Tuning a minibinder against a short-chain dehydrogenase

The target, a short-chain dehydrogenase from Actinomycetes: MEGFQRLFDVNVRAPFFLTAALLPGMAARGRGSVVNVSTSATTFAIGGGAAYAATKAALESLTRTWAVEFRGTGVRVNAIAPGATVTEGTQALAPDVVDEVGRTSPLGRTASAREIAEAIVFLASPRASYVHGELLFADGGRTIG

The starting binder, 63 residues long: EYRIFVIKSKRGDGILLTGSSFDLEIMLELFEIVREALSKVFNSDDFEFELVKPDEEFEEDLQ

The predicted pose of the binder on its target:
């Protein structure tokens, strides 16, 4: 089974080389924004997902490293850590787990995809002009409560 | 099944969003909403969505 290797290839290696290819061009133009999608599971541990959580923690580390490397270029690099999220009209693959994580969060519910999207757009937009190297939790308070 | 979702500016001046998920439908919905919202925020339709799926050559290069 190469599931471990594939998880790292998809979640770490591919984003690494893709971002490395695009960031220098943004820096040369003096503007750009990178938002990497992580997971709150890097901080609020859920059993059974060790390799997945590890790959996302690596992506979080890359986010911080790139933010430092591209200082002064006008490019911002951040990450978002979504909590339990459901789609409109379709069920998640593990609906009981997703529902339980959402129900037990301080906000007491799951997030919609639109709610997570709004946070991503904020990070990507000029309205977040002083947000750099940040991991933003959009998780209904799950990781603190 | 894991996939890489990318939204980027056609001009390269640019927004790069990367993500992957166990739940493909959540990520598809999320990234479509983000693409639409970015077009409104920047008053432009210069953003394209790309779904990157590792192929045989991609996987061999990564191994």
């Amino acid at each position: 089974m190469e599931g471990f290797q594939r998880l790292f290839d998809v979640n770490v290696r591919a984003p690494f080389f893709l971002t490395a290819a695009l960031l220098p061009g943004m820096a040369a133009r003096g503007r750009g924004s990178v938002v990497n999608v992580s997971t709150s599971a890097t901080t609020f541990a859920i059993g059974g997902g060790a390799a997945y959580a590890a790959t996302k923690a690596a992506l979080e580390s890359l986010t911080r490293t790139w933010a430092v490397e591209f200082r002064g270029t006008g490019v911002r690099v951040n990450a978002i850590a979504p909590g339990a999220t459901v789609t409109e009209g379709t069920q998640a693959l593990a609906p009981d787990v997703v529902d339980e994580v959402g129900r037990t969060s301080p906000l007491g519910r799951t997030a919609s995809a639109r709610e997570i999207a709004e946070a991503i757009v904020f990070l990507a937009s000029p309205r977040a002009s002083y947000v750099h190297g940040e991991l933003l939790f959009a998780d209904g308070g799950r990781t603190i409560g | 099944e894991y996939r890489i979702f990318v939204i980027k500016s056609k001009r390269g001046d640019g927004i790069l969003l990367t993500g992957s998920s166990f739940d493909l439908e959540i990520m598809l919905e999320l990234f479509e909403i983000v693409r639409e919202a970015l077009s409104k925020v920047f008053n432009s339709d210069d953003f394209e969505f790309e779904l990157v799926k590792p192929d045989e050559e991609f996987e061999e290069d990564l191994q």

The target site is a strand, Gly32 to Val37, flanked by helices. Arg13, Ala14, Phe17 and Leu18 lie on one side, and Ala113, Ala117, Ile120 and Val121 on the other. All structures and binding effects here are computed predictions, not measurements.

Changed residues belong to the binder, and the partners they touch belong to the target. Each variant is built on and compared with the current lead, initially the starting design.

1. What does the loop change Pro54Tyr do for a starting design that cannot be placed reliably on the target? Predicted binding is improved, and this becomes the current lead. Tyr54 rests against Asp9, Arg13 and Ala14 and hydrogen-bonds to Arg13 and, through backbone, Arg6. Its large, polar-tipped ring probably supplies an anchor.

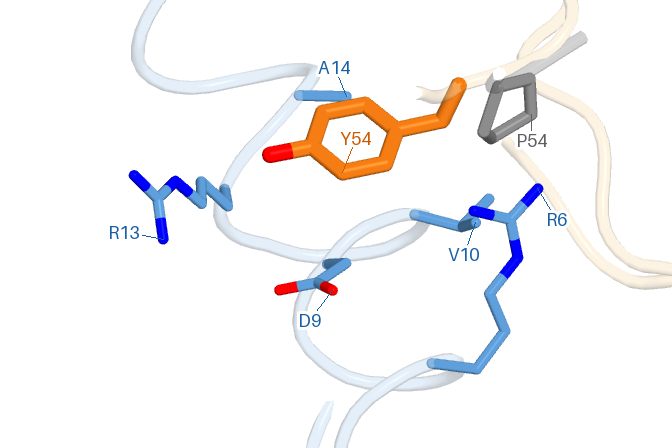
Pro54Tyr, with the old side chain gray, the new one orange, and target Arg6, Asp9, Val10, Arg13 and Ala14 blue. Only one of the repeated predictions is pictured each time, with dashes for its possible hydrogen bonds; only those that persist from model to model count as bonds in the text.

2. How does Ile33Asn fare in the first helix, where isoleucine lies against Ala113, Arg114 and Ala117? The modelled interaction gets weaker. Asparagine loses Ala117, and its polar amide likely suits this alanine-rich patch poorly.

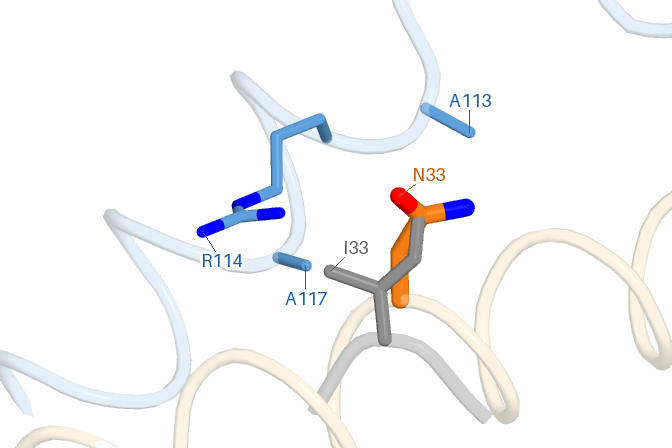
Ile33Asn beside target Ala113, Arg114 and Ala117.

3. What follows from Asp13Gly, which removes a loop salt bridge to Arg31? Predicted binding is greatly reduced, and no reliable pose remains. Lost charge or a floppier loop could be responsible.

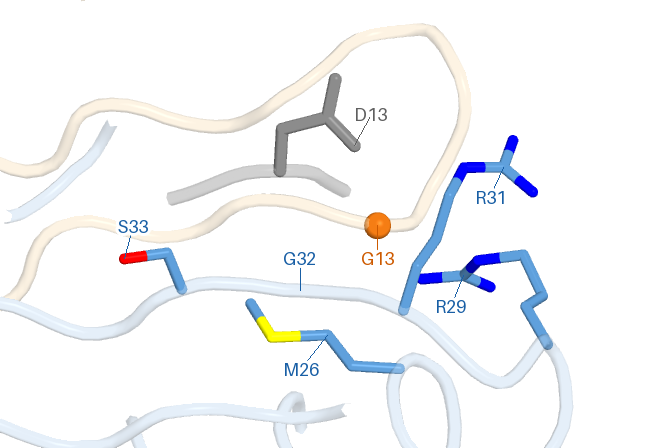
Asp13Gly overlaid on the earlier pose, with target Met26, Arg29 and Arg31.

4. What about Gly12Ala with Val41Phe, where the loop glycine grazes Met26 and Arg29 and the helical valine grazes Val121 and Ser125? The predicted effect is negative. Ala12 engages Arg29 and Phe41 meets Ser125 and Arg127, but binder Ala37 leaves Val121. The added bulk may displace the helix, though neither change is tested alone.

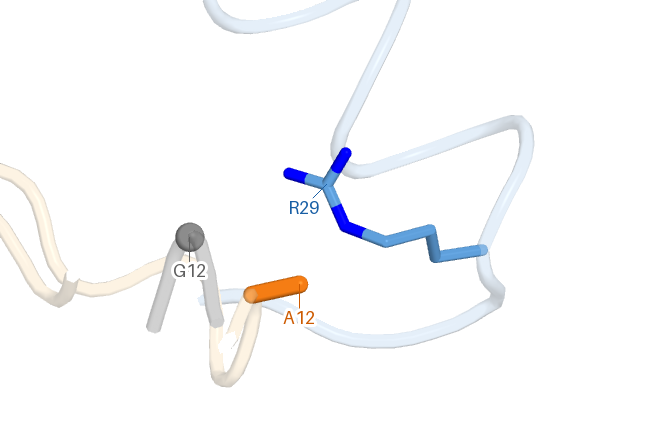
Gly12Ala beside target Arg29.

5. In the first helix, Ile26 sits against Thr85 and Thr87, while Val41 brushes Val121 and Ser125. What do Ile26Glu and Val41Pro do together? They are expected to hurt badly, leaving no dependable pose. Charge at a packing position, a helix-disrupting proline, or both could explain it.

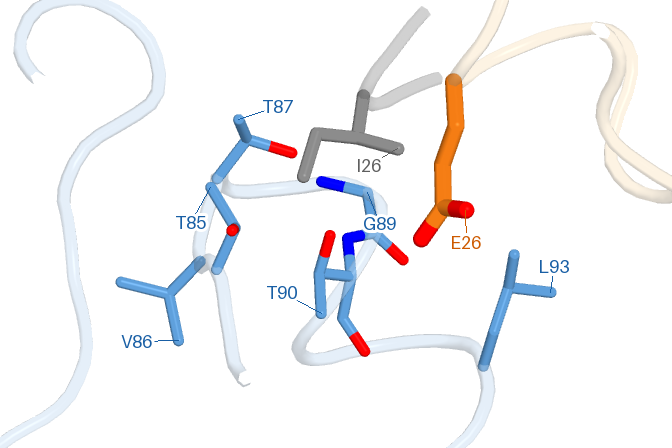
Ile26Glu overlaid on the earlier pose, with target Thr85, Thr87 and Thr90.

6. Arg3 in the first strand skims Val10, and helical Leu30 contacts Ile116, Ala117 and Ile120. How do Arg3Gln and Leu30Ile perform? The modelled interaction gets stronger, and both are kept. Gln3 still skims Val10, Ile30 trades Ile120 for Ala113, and binder Val34 gains Val121. The helix may seat better, but the credit cannot be divided. Binder Asp13 loses its Arg31 salt bridge, so that bond appears dispensable.

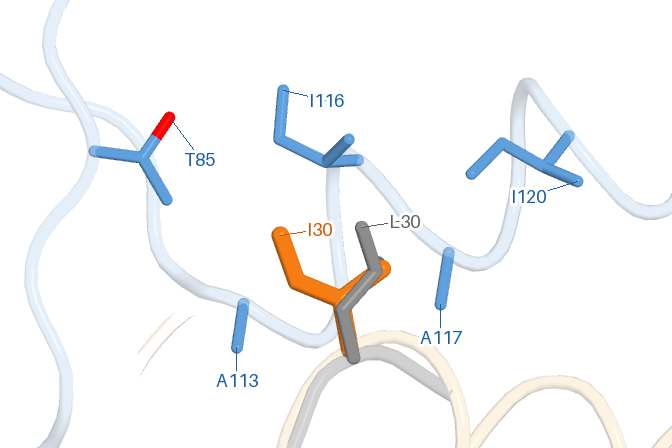
Leu30Ile among target Ala113, Ile116, Ala117 and Ile120.

7. What happens with Asp13Leu and Ser21Ile, whose old side chains only brush Arg31 and Tyr52, respectively? Predicted binding is sharply reduced. Leu13 hardly reaches Arg31 and Gly32, Ile21 in the second strand finds no lasting partner, and binder Leu16 loses target Leu18. Both changes seem to add hydrophobic surface without burying it.

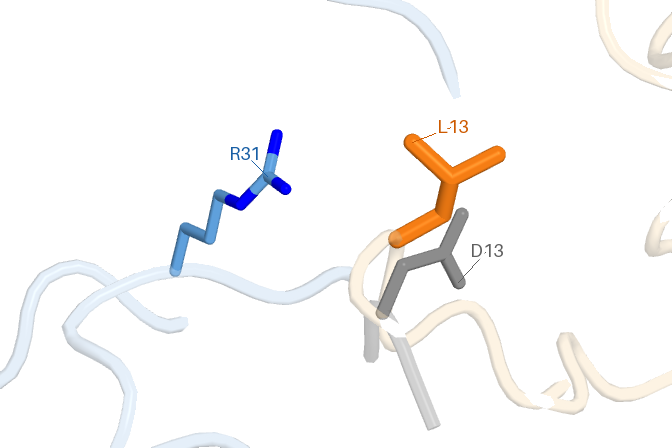
Asp13Leu beside target Arg31.

8. Loop residue Gly14 pairs its backbone with Ser33, while strand residue Leu16 pairs with Ser33 and Val35 and touches Leu18, Leu22 and Val34. What comes of Gly14Gln with Leu16Val? The predicted effect is strongly negative. The pairing survives and Gln14 adds a hydrogen bond to Arg29, but Val16 exchanges Leu18 for Met26. Valine may be too short, or the loop may need glycine's flexibility.

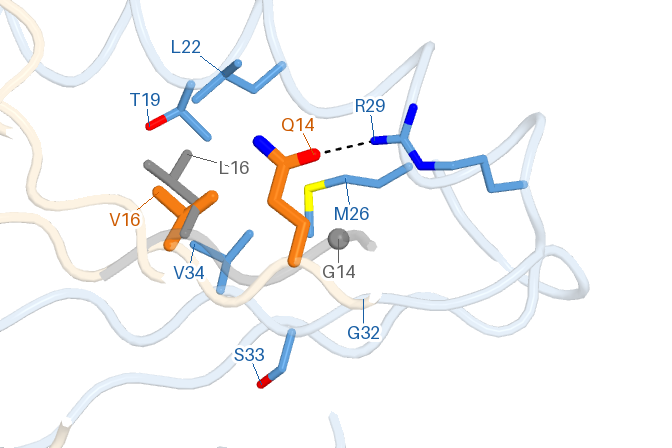
Gly14Gln and Leu16Val with target Leu22, Met26, Arg29, Ser33 and Val34.

9. In the second strand, Leu17 touches Val35, and Thr18 hydrogen-bonds to Asn36 while pairing with the backbone of Val35 and Val37. Do Leu17Val and Thr18Ile help or hurt? They are expected to help, and both enter the current lead. Val17 adds Ile120, while Ile18 keeps the pairing and swaps the Asn36 bond for contact with target Pro15 and Leu18. Together they plausibly bury more nonpolar surface on both faces of the strand.

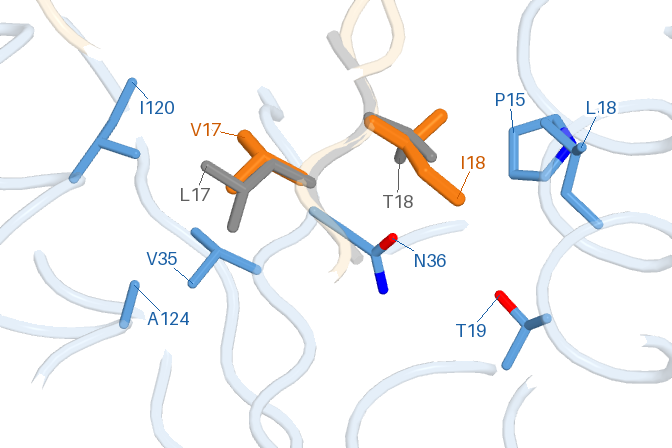
Leu17Val and Thr18Ile with target Pro15, Leu18, Val35, Asn36 and Ile120.

10. Does Phe49Tyr matter, at a third-strand position with no consistent target partner? Predicted binding is reduced. Tyrosine has no partner either, so its contacts offer no explanation, although binder Ile15 loses Ala124 and binder Glu25 loses Thr90.

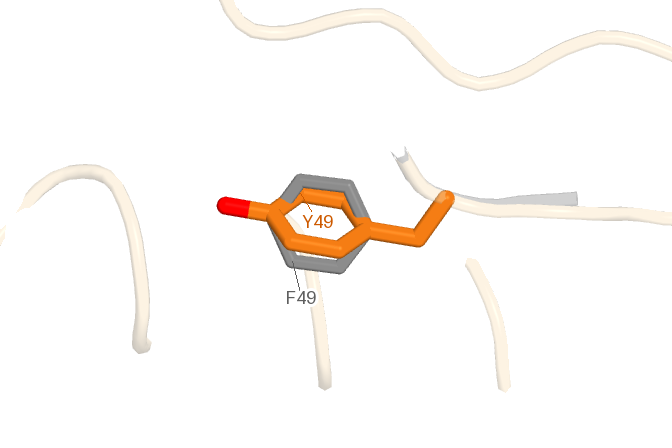
Phe49Tyr, with no target residue near enough to draw.

11. Asp13 now holds Arg31 by a salt bridge and a backbone hydrogen bond. What does Asp13Trp bring? The modelled interaction gets weaker. Tryptophan leans on Arg31 but makes neither bond. Taken with the glycine and leucine variants, this suggests the loop prefers a small acidic residue.

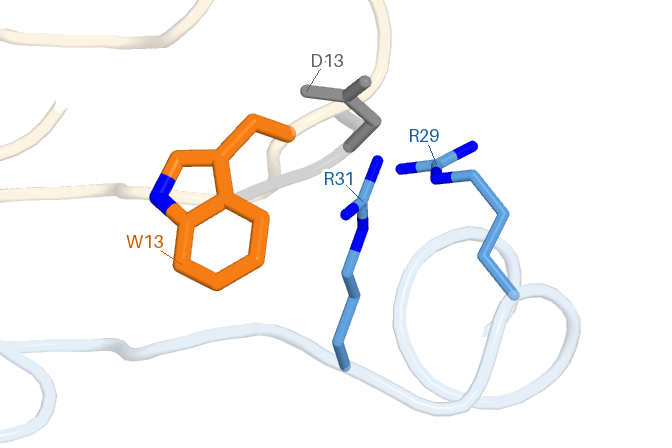
Asp13Trp beside target Arg29 and Arg31.

12. How does the first helix take Ala37Arg, where alanine touches Val121? Predicted binding is essentially unchanged, and alanine stays. Arginine keeps Val121 and forms a salt bridge with Glu118, but approaches the positive Arg114, so attraction and repulsion may cancel.

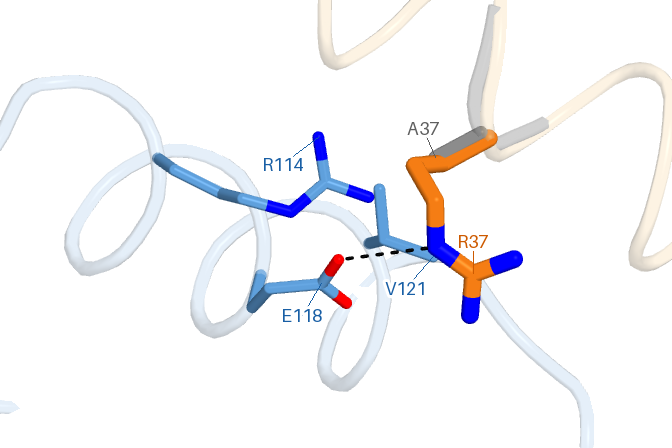
Ala37Arg with target Arg114, Glu118 and Val121.

13. What is the effect of Phe22Lys, in a loop where the ring lies against Tyr52 and Leu93? The predicted effect is positive, and the change is carried forward. Lysine makes no persistent target contact, so the contacts do not explain the gain. Perhaps this position is more comfortable facing water.

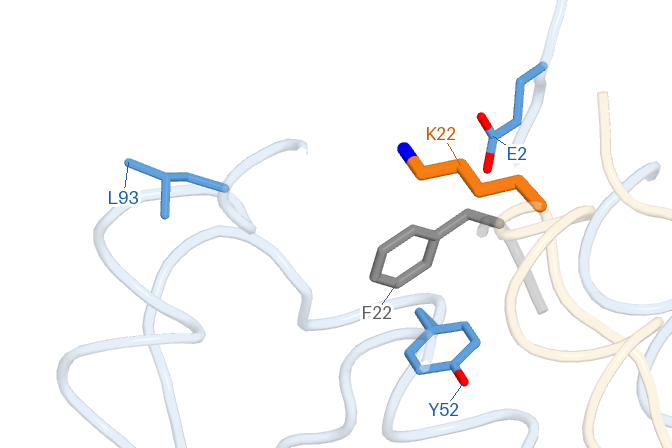
Phe22Lys with target Glu2, Tyr52 and Leu93.

14. How does Gly14Glu turn out, where glycine pairs with the backbone of Ser33? The modelled interaction gets much weaker. Glutamate retains the pairing and even adds a salt bridge to Arg31. As with the glutamine variant, the loop may need a shape that only glycine adopts easily.

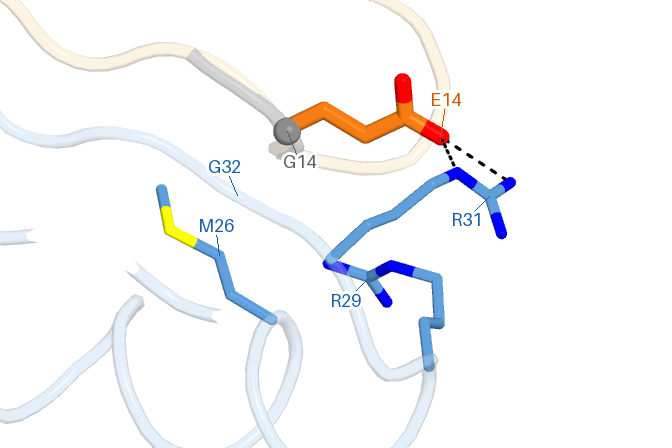
Gly14Glu with target Met26, Arg29, Arg31 and Gly32.

15. What does Ala37Arg do in the updated lead, where alanine still touches Val121? The predicted effect is about neutral, and the change is not kept. Arginine again sits near both Glu118 and Arg114, consistent with offsetting charges.

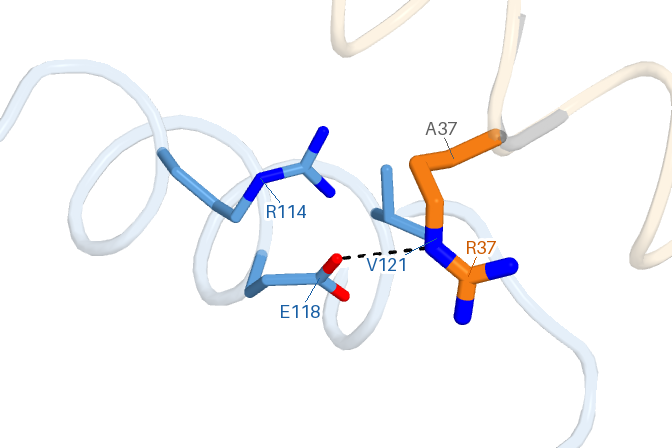
Ala37Arg beside target Arg114, Glu118 and Val121.

16. Helical Val34 contacts Ala117, Ile120 and Val121. What results from Val34Ala? Predicted binding is roughly unchanged, and valine remains. Alanine reaches only Ala117, suggesting that the other contacts contribute little.

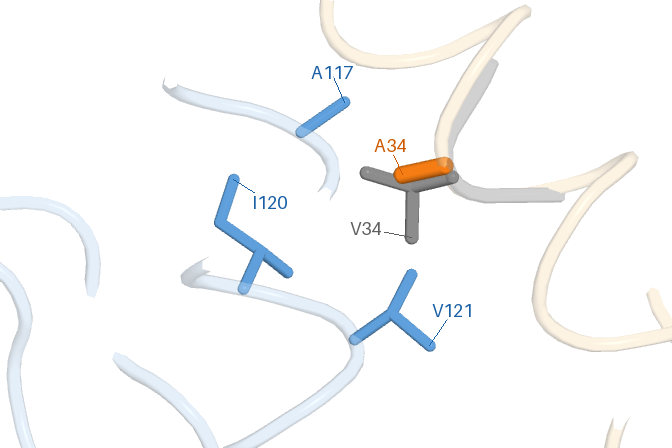
Val34Ala with target Ala117, Ile120 and Val121.

17. What about Phe58Arg in the second helix, where the ring covers Ala14 and Leu18? It is expected to hurt. Arginine finds no stable partner, and binder Glu59 and Leu62 both lose target Phe17. The ring probably holds this helix against the nonpolar patch.

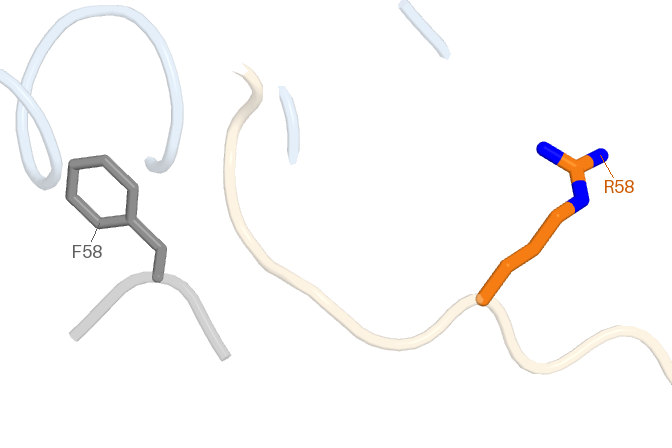
Phe58Arg, with the old binder overlaid on the new pose and no target residue near enough to draw.

18. How does Gly12Lys fare, where the loop glycine makes a backbone hydrogen bond to Arg29? The modelled interaction stays about the same, so glycine is retained. Lysine touches Leu22 instead, perhaps an even trade.

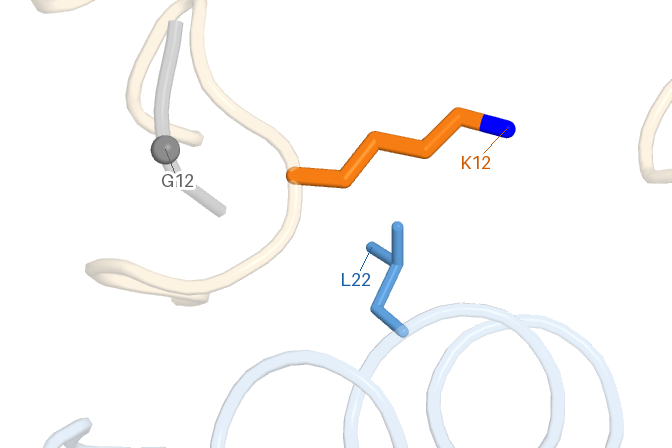
Gly12Lys near target Leu22, with the old binder overlaid on the new pose.

The best design is variant 13, which carries Arg3Gln, Leu17Val, Thr18Ile, Phe22Lys, Leu30Ile and Pro54Tyr. Its predicted binding is greatly improved over the start, and its interface is modelled with confidence.

Its sequence: EYQIFVIKSKRGDGILVIGSSKDLEIMLEIFEIVREALSKVFNSDDFEFELVKYDEEFEEDLQ

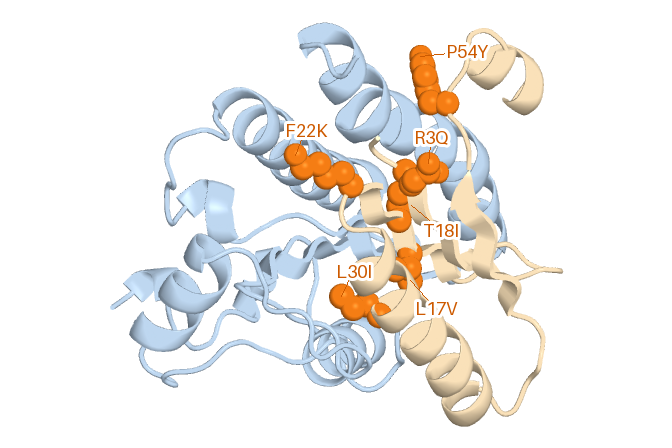
The final complex, with the target pale blue, the binder pale orange and side chains that differ from the start as orange spheres.

The predictions favor a binder that pairs its backbone with target Ser33, Val35 and Val37, using Gly14 and a hydrophobic strand of Leu16, Val17 and Ile18. On one flank, they favor aliphatic side chains at binder positions 26, 30 and 33, against target Thr85, Thr87 and the helix around Ala117. On the other, they favor aromatic ones: Tyr54 at target Arg13, and Phe58 over target Ala14 and Leu18. Binder position 22 does better with lysine than phenylalanine, while positions 12, 34 and 37 each tolerate the single change tried.

The predictions argue against putting polar residues at binder positions 33 and 58, or replacing binder Asp13 or Gly14, even when the replacement offers a new salt bridge.